Designing a minibinder against Hydra programmed cell death protein 5-like

The target is programmed cell death protein 5-like, from Hydra vulgaris.

Target sequence: MADDPELEAIRAQRLAQMQSQVPNGDQQQQEAMKRELEMKNAMLTQLLDQGARARLNSIALVKPEKAKMVENMIIQMARTGQISGKLNEQSLVNILERINQQMTKESKVVINRRRYSIDSDND

Starting binder sequence: SRDAEIMRRYFRRLLERVSGDDLDSVIKAVELFKEAVRQVDDDDDEVVEYAGKFAAFILAAASRAGVDVEKVREYLRRGDLEGLYRYLESLQ

Predicted starting complex, target first:
Amino acid sequence: MADDPELEAIRAQRLAQMQSQVPNGDQQQQEAMKRELEMKNAMLTQLLDQGARARLNSIALVKPEKAKMVENMIIQMARTGQISGKLNEQSLVNILERINQQMTKESKVVINRRRYSIDSDND
Amino acid sequence: SRDAEIMRRYFRRLLERVSGDDLDSVIKAVELFKEAVRQVDDDDDEVVEYAGKFAAFILAAASRAGVDVEKVREYLRRGDLEGLYRYLESLQ
Repeated sequence: MADDPELEAIRAQRLAQMQSQVPNGDQQQQEAMKRELEMKNAMLTQLLDQGARARLNSIALVKPEKAKMVENMIIQMARTGQISGKLNEQSLVNILERINQQMTKESKVVINRRRYSIDSDND
Repeated sequence: SRDAEIMRRYFRRLLERVSGDDLDSVIKAVELFKEAVRQVDDDDDEVVEYAGKFAAFILAAASRAGVDVEKVREYLRRGDLEGLYRYLESLQ
């Protein structure tokens, strides 16, 4: 069997891919960001089952910034070994509840009671 | 919840007003979805459920209209409804 041409095609494809990344400052930055985004999407696809992925996509439609926070948290949990296997929809809901409590707490931590005496006293 | 009632009302409007197989129908669907999302503050279970129903309707409408469904899906995945609206308008 003469399998050398197939190996050479793969090797040539890799070399062409590396050479096509010749540095241009803005182009190199855009391609690096694109690769990072693709890696994040691939990780999320492996970390979430189909139901969980569908729910996250629906959240992005309503609250895209919250969806980004959830995605980053899931990736961080995976990188620190806090996730084994695929997350199901219920696990995603639990993560969302943690984030909702954080966001509500930040929203309501602003002192909105009549204890603004510092504002009155200083100017 | 009030936000869920808003989403439900707009989805009802979607079903009542958008029934064509053309690009204009897809644009109308996206416009209604954009307006509904603009008025809600929470992402409770029912709001999220209706958001998914809106997206499914838009994907089906895009398919019937011969619009590039994968491009529409990419905008929806990112939650970029304004970008999706502008993309669809550019096709007219």

Every structure and binding outcome here comes from a computed prediction, and none has been measured.

1. Problem: Do the binder mutations G52N and G79W, made together, help predicted binding, hurt it, or leave it alone? Solution: They hurt it badly. In the starting design, G52 in helix 3 grazes the target's S58, while G79 sits in a loop beside the target's A60, L61 and P64. The variant has no reliable docked position. Glycine has no side chain, so either replacement could crowd the interface, but the pair cannot tell us which is responsible. The starting design remains the current lead.

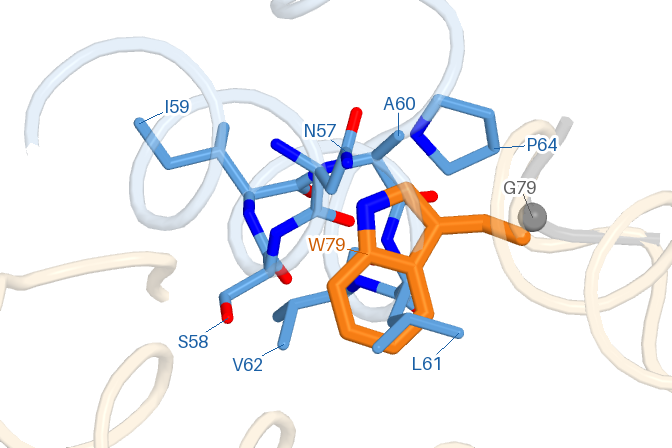
G79W, with the variant laid onto the earlier design's pose near target residues A60, L61 and P64, shows the old side chain in gray, the new one in orange and the target in blue. Only one of the repeated predictions is pictured each time, with dashes for its possible hydrogen bonds; the description keeps to bonds found in a majority of the models.

2. Problem: True or false: G79L alone would boost the binder's predicted affinity. Solution: False; it falls sharply. The glycine's light contact with the target's A60, L61 and P64 gives way to a complex that cannot be modelled with confidence. Leucine might seem a good match for those nonpolar neighbors, but there may be no room for it, or the loop may need a backbone shape that favors glycine.

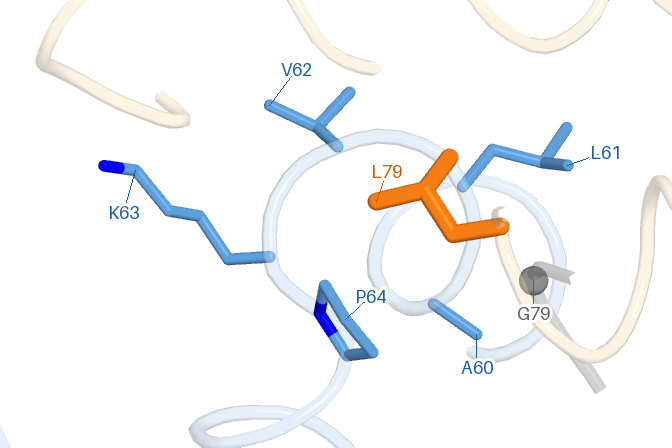
G79L is shown with target residues A60, L61 and P64.

3. Problem: Would D45S be worth keeping for binding purposes? Solution: Not especially; predicted binding barely changes. D45, in the binder's helix 3, forms a salt bridge with the target's R55, whereas the uncharged serine only brushes that arginine. The charge pair seems to add little, as often happens when water competes for both partners. The current lead keeps D45.

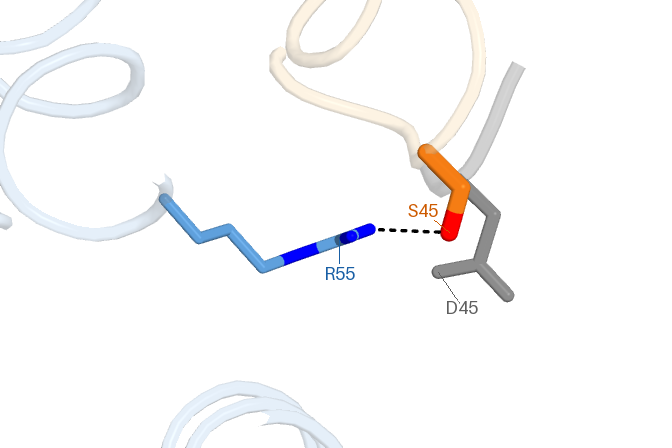
D45S is shown with target residue R55.

4. Problem: Is predicted binding increased, decreased or unchanged by R77H? Solution: Essentially unchanged. R77, in the binder's helix 4, lies at the fringe of the target's R53, N57 and A60. Histidine keeps faint contact with the last two, and elsewhere the binder's V48 stops packing against the target's S58. Neither difference appears to matter much, and the mutation is set aside.

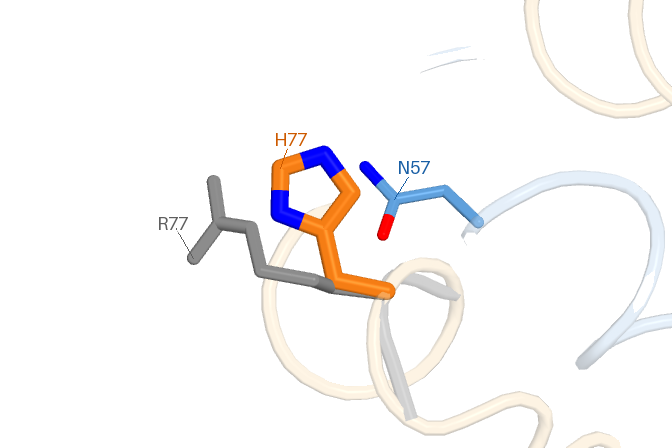
R77H is shown near target residue N57, with the old binder laid onto the new pose.

5. Problem: Suppose someone swaps in R77S. Is that an upgrade? Solution: No, the prediction makes it a wash. Like histidine, serine skims the target's N57 and A60 and no longer reaches R53. Three very different side chains fare alike here, which suggests that position 77 contributes little in this design. Arginine stays.

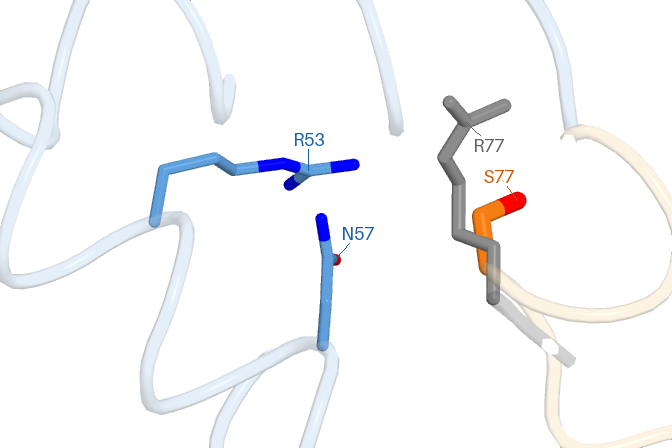
R77S is shown with target residues R53 and N57.

6. Problem: How does A55I rate: helpful, harmful or neutral? Solution: It hurts predicted binding. The binder's A55, in helix 3, just reaches the target's L61, and with isoleucine there the binder's placement becomes uncertain. The binder's F33, A51 and L76 already pack around that leucine, so a larger, branched side chain may overfill the space. The current lead is unchanged.

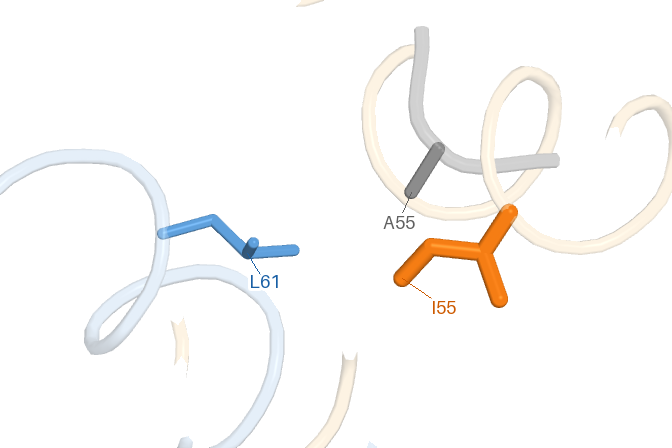
A55I is shown with target residue L61.

7. Problem: True or false: V47W together with L81R would raise predicted affinity. Solution: False; it goes down. The binder's V47, in helix 3, rests against the target's V62, and L81, in helix 5, lightly touches the target's L61. The variant yields no dependable pose. Tryptophan adds considerable bulk and arginine brings a charge toward a nonpolar patch, so either could be at fault. Both are dropped.

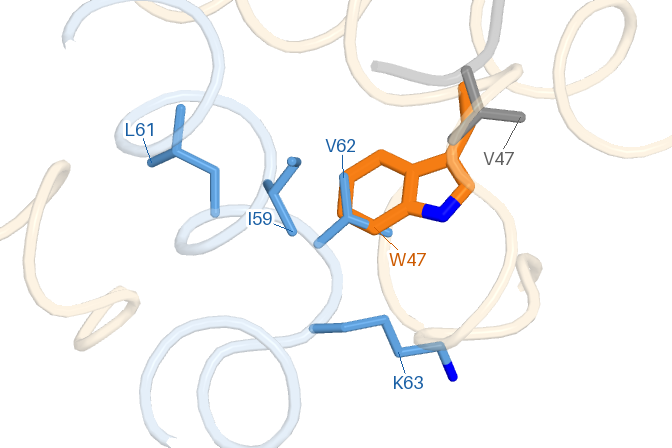
V47W is shown near target residues I59, L61, V62 and K63, with the variant laid onto the earlier design's pose.

8. Problem: If G79V were adopted, would it earn its place? Solution: No, predicted binding declines steeply. Glycine sits close to the target's A60, L61 and P64, but with valine the model finds no convincing arrangement of the two proteins. Valine is smaller than leucine or tryptophan and still fares poorly, which strengthens the inference that this loop needs glycine's tiny size or its backbone freedom.

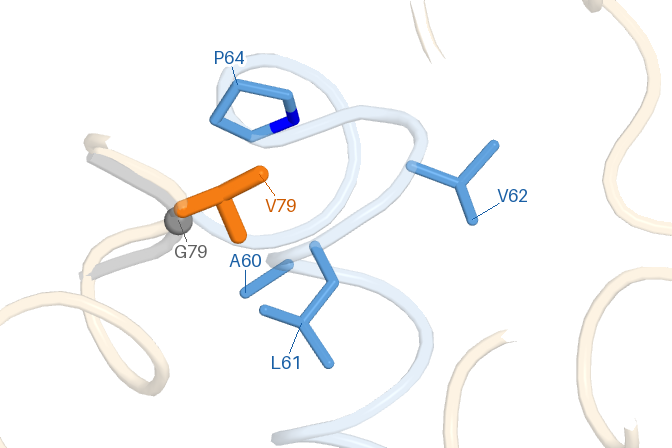
G79V is shown near target residues A60, L61, V62 and P64, with the variant laid onto the earlier design's pose.

9. Problem: Does the binder mutation D41N increase predicted binding, decrease it or leave it unchanged? Solution: It is about unchanged. The binder's D41, in a loop, makes a backbone hydrogen bond with the target's K63, and asparagine preserves it. A bond through the main chain can survive a change of side chain, which probably explains why removing the charge costs so little. D41 is retained.

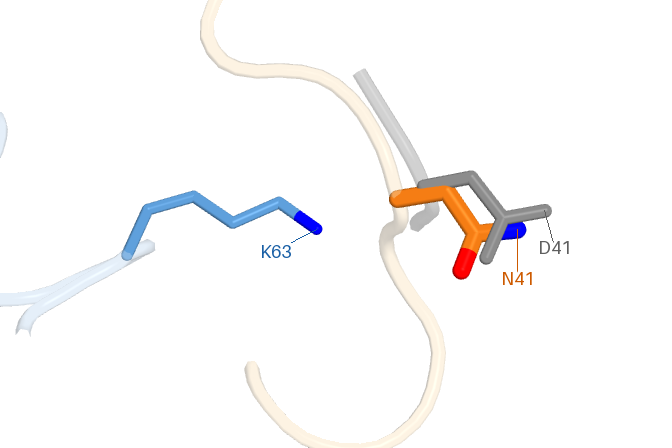
D41N is shown with target residue K63.

10. Problem: Would swapping in D42E be an upgrade? Solution: No, the computed result is much the same. This binder loop residue has only glancing contact with the target's V62 and K63, whether it is aspartate or glutamate. The extra carbon keeps the negative charge and finds no new partner, so the current lead stands.

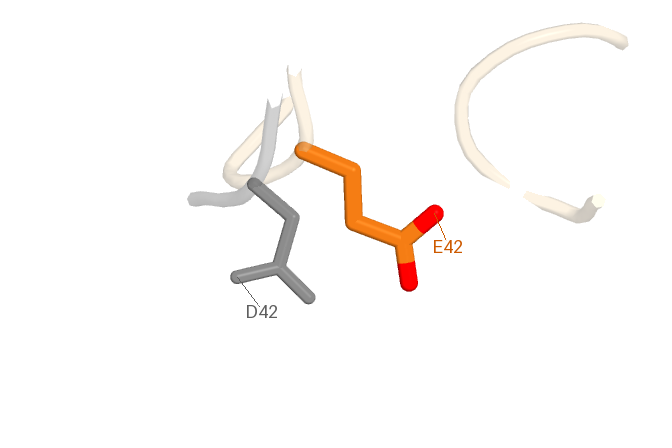
D42E is shown with no target residue close enough to be drawn.

11. Problem: Does D43N help, hurt or make no difference? Solution: It hurts predicted binding. D43, in the same binder loop, lies against the target's K66 and forms a salt bridge with it. With asparagine, the docking is no longer well defined. A likely reading is that asparagine gives up the attraction to lysine and offers nothing to replace it. The mutation is not kept.

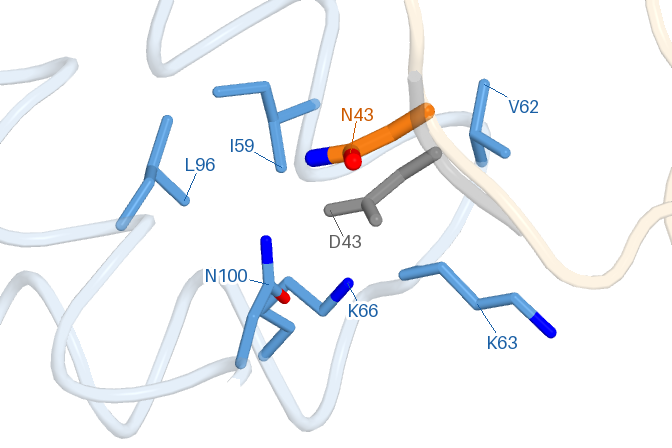
D43N is shown with target residues including V62, K63, K66 and L96.

12. Problem: True or false: V47N would strengthen predicted binding. Solution: False; it weakens it. The binder's valine meets the target's V62 in a simple hydrophobic contact, and the asparagine variant has no trustworthy pose. Asparagine is not much larger, so polarity is the likelier problem: its amide needs hydrogen bonds that a valine side chain cannot supply. V47 stays.

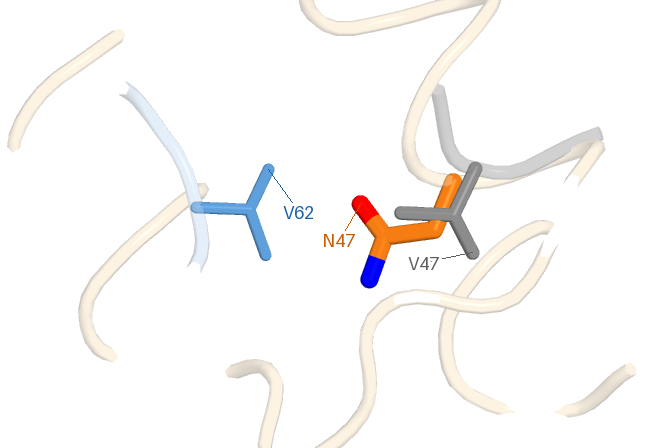
V47N is shown with target residue V62.

13. Problem: Would V48L be worth adopting? Solution: Yes, predicted binding improves. V48, in the binder's helix 3, packs against only the target's S58, while leucine reaches R55, S58 and I59. Its extra length plausibly covers more of the target helix, including nonpolar surface on the isoleucine and the arginine's stem. Leucine also suits a helix better than valine does. This variant becomes the current lead.

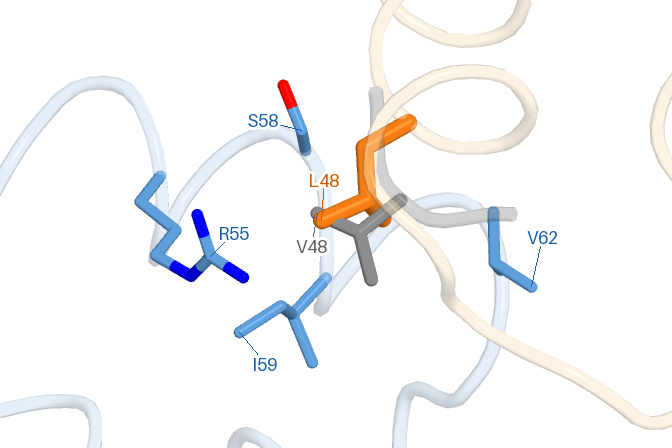
V48L is shown with target residues R55, S58, I59 and V62.

14. Problem: With L48 in place, is predicted binding increased, decreased or unchanged by the binder mutation D41Y? Solution: Roughly unchanged. Tyrosine keeps the backbone hydrogen bond to the target's K63, just as asparagine does, and its ring gains no contact. The side chain seems to matter little at this stage, and the current lead keeps aspartate.

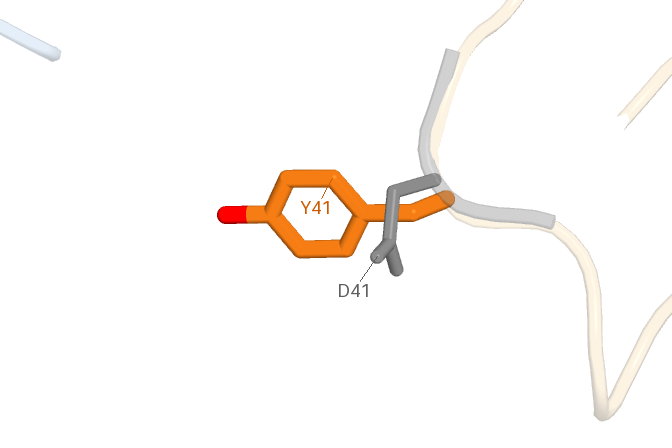
D41Y is shown with no target residue near enough to be drawn.

15. Problem: Suppose the binder takes A55S and R77Q together. Is that an upgrade? Solution: No, it is a predicted downgrade. At binder position 55, serine grazes the target's L61 much as alanine does. In the current lead, R77 packs against the target's N41 and sits near the like-charged R53, whereas glutamine only brushes N57 and A60. The cost could come from the lost packing or from a polar hydroxyl beside leucine. Earlier replacements of R77 are neutral, but they predate its N41 contact, so the cause remains open. Neither mutation is carried forward.

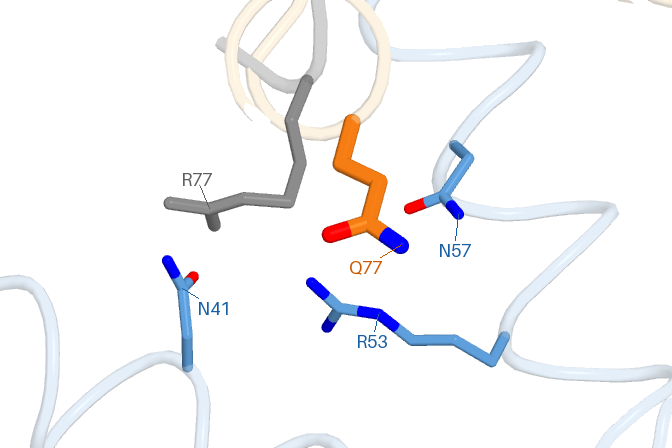
R77Q is shown with target residues N41, R53 and N57.

16. Problem: Is R78Q helpful, harmful or neutral? Solution: It helps predicted binding. R78, in the binder's helix 4, has faint contact with the target's A60 and P64. Glutamine keeps this and also comes just within reach of the target's L37 and N41, while the binder's E74 begins to pack against that L37. Such light contacts explain the gain only partly, though removing a positive charge may let helix 4 settle closer to a site rich in arginine and lysine. R78Q joins V48L in the current lead.

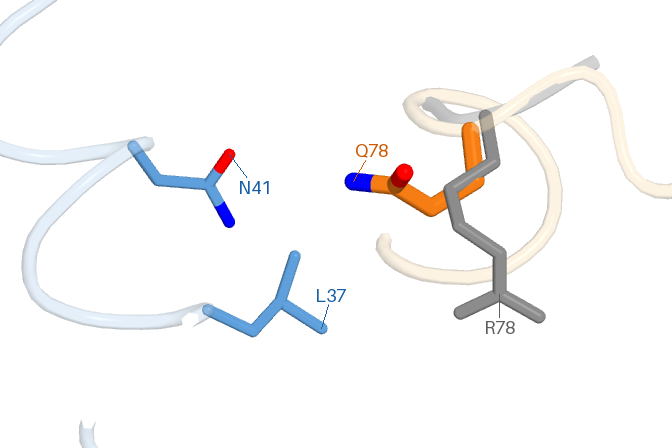
R78Q is shown with target residues L37 and N41.

17. Problem: True or false: F33I together with D43L would boost predicted affinity. Solution: True, it goes up. F33, in the binder's helix 2, packs against the target's L61, but isoleucine makes no consistent target contact. In the current lead, D43 lies against the target's K63 and forms a salt bridge with K66; leucine gives up the bridge and nestles against V62, K63 and L96. Nearby, the binder's V40 gains packing with the target's V62 and a backbone hydrogen bond to K63, while the binder's D41 trades its own backbone bond to K63 for a salt bridge. Hydrophobic contact may compensate for the lost charge at position 43 in a way that asparagine cannot, but neither mutation is tested alone, so the credit belongs to the pair. Both are kept.

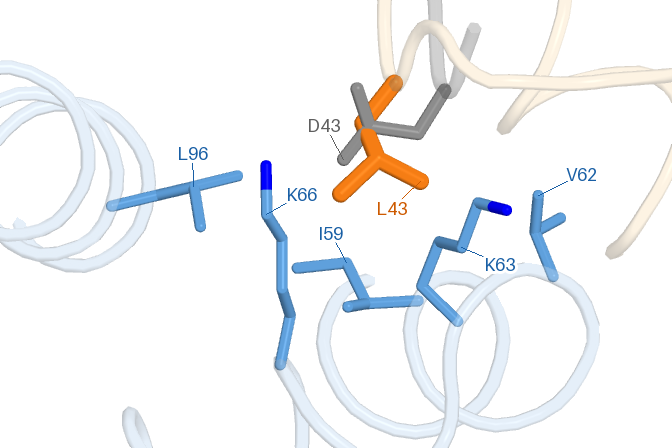
D43L is shown with target residues I59, V62, K63, K66 and L96.

The best design overall carries F33I, D43L, V48L and R78Q. It is predicted to bind far better than the starting design, and its interface is modelled with confidence.

Final binder sequence: SRDAEIMRRYFRRLLERVSGDDLDSVIKAVELIKEAVRQVDDLDDEVLEYAGKFAAFILAAASRAGVDVEKVREYLRQGDLEGLYRYLESLQ

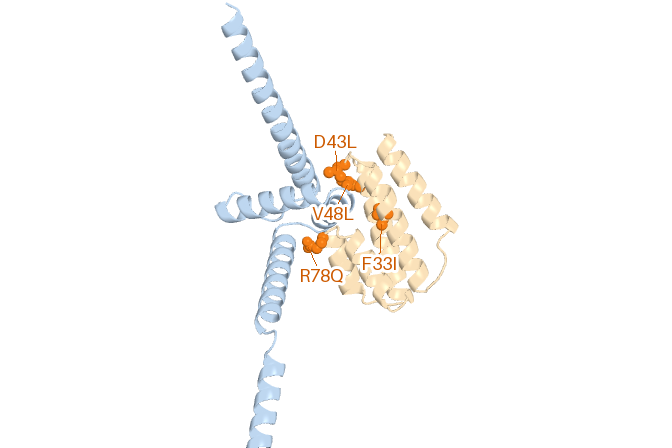
The whole final complex is shown with the target in pale blue, the binder in pale orange and the side chains that differ from the start as orange spheres.

So what does this target want? The predictions favor well-fitted nonpolar side chains along its helical stretch from S58 to V62. The binder's V37, V40, L43 and V47 gather around the target's V62, with L43 also reaching L96. The binder's A51 and L76 cover the target's L61. Leucine is preferred to valine at binder position 48, where it spans the target's R55, S58 and I59 and, in the final model, makes a backbone hydrogen bond with S58.

Polar contacts surround this core. The binder's V40 backbone and D41 side chain engage the target's K63, and D45 pairs with the target's R55, although that bridge appears dispensable in the starting design. On helix 4, the binder's E74 packs against the target's L37 and hydrogen bonds to its N41, and R77 lies against the target's R53 despite their matching charges. Glutamine is favored over arginine at binder position 78.

The predictions argue most strongly for keeping glycine at binder position 79. They also favor a small residue such as alanine at 55, a compact hydrophobic one such as valine at 47, and avoiding asparagine at 43, where aspartate does better and leucine succeeds alongside F33I. Extra bulk looks useful where there is open nonpolar surface to cover, and costly where the two proteins already sit close.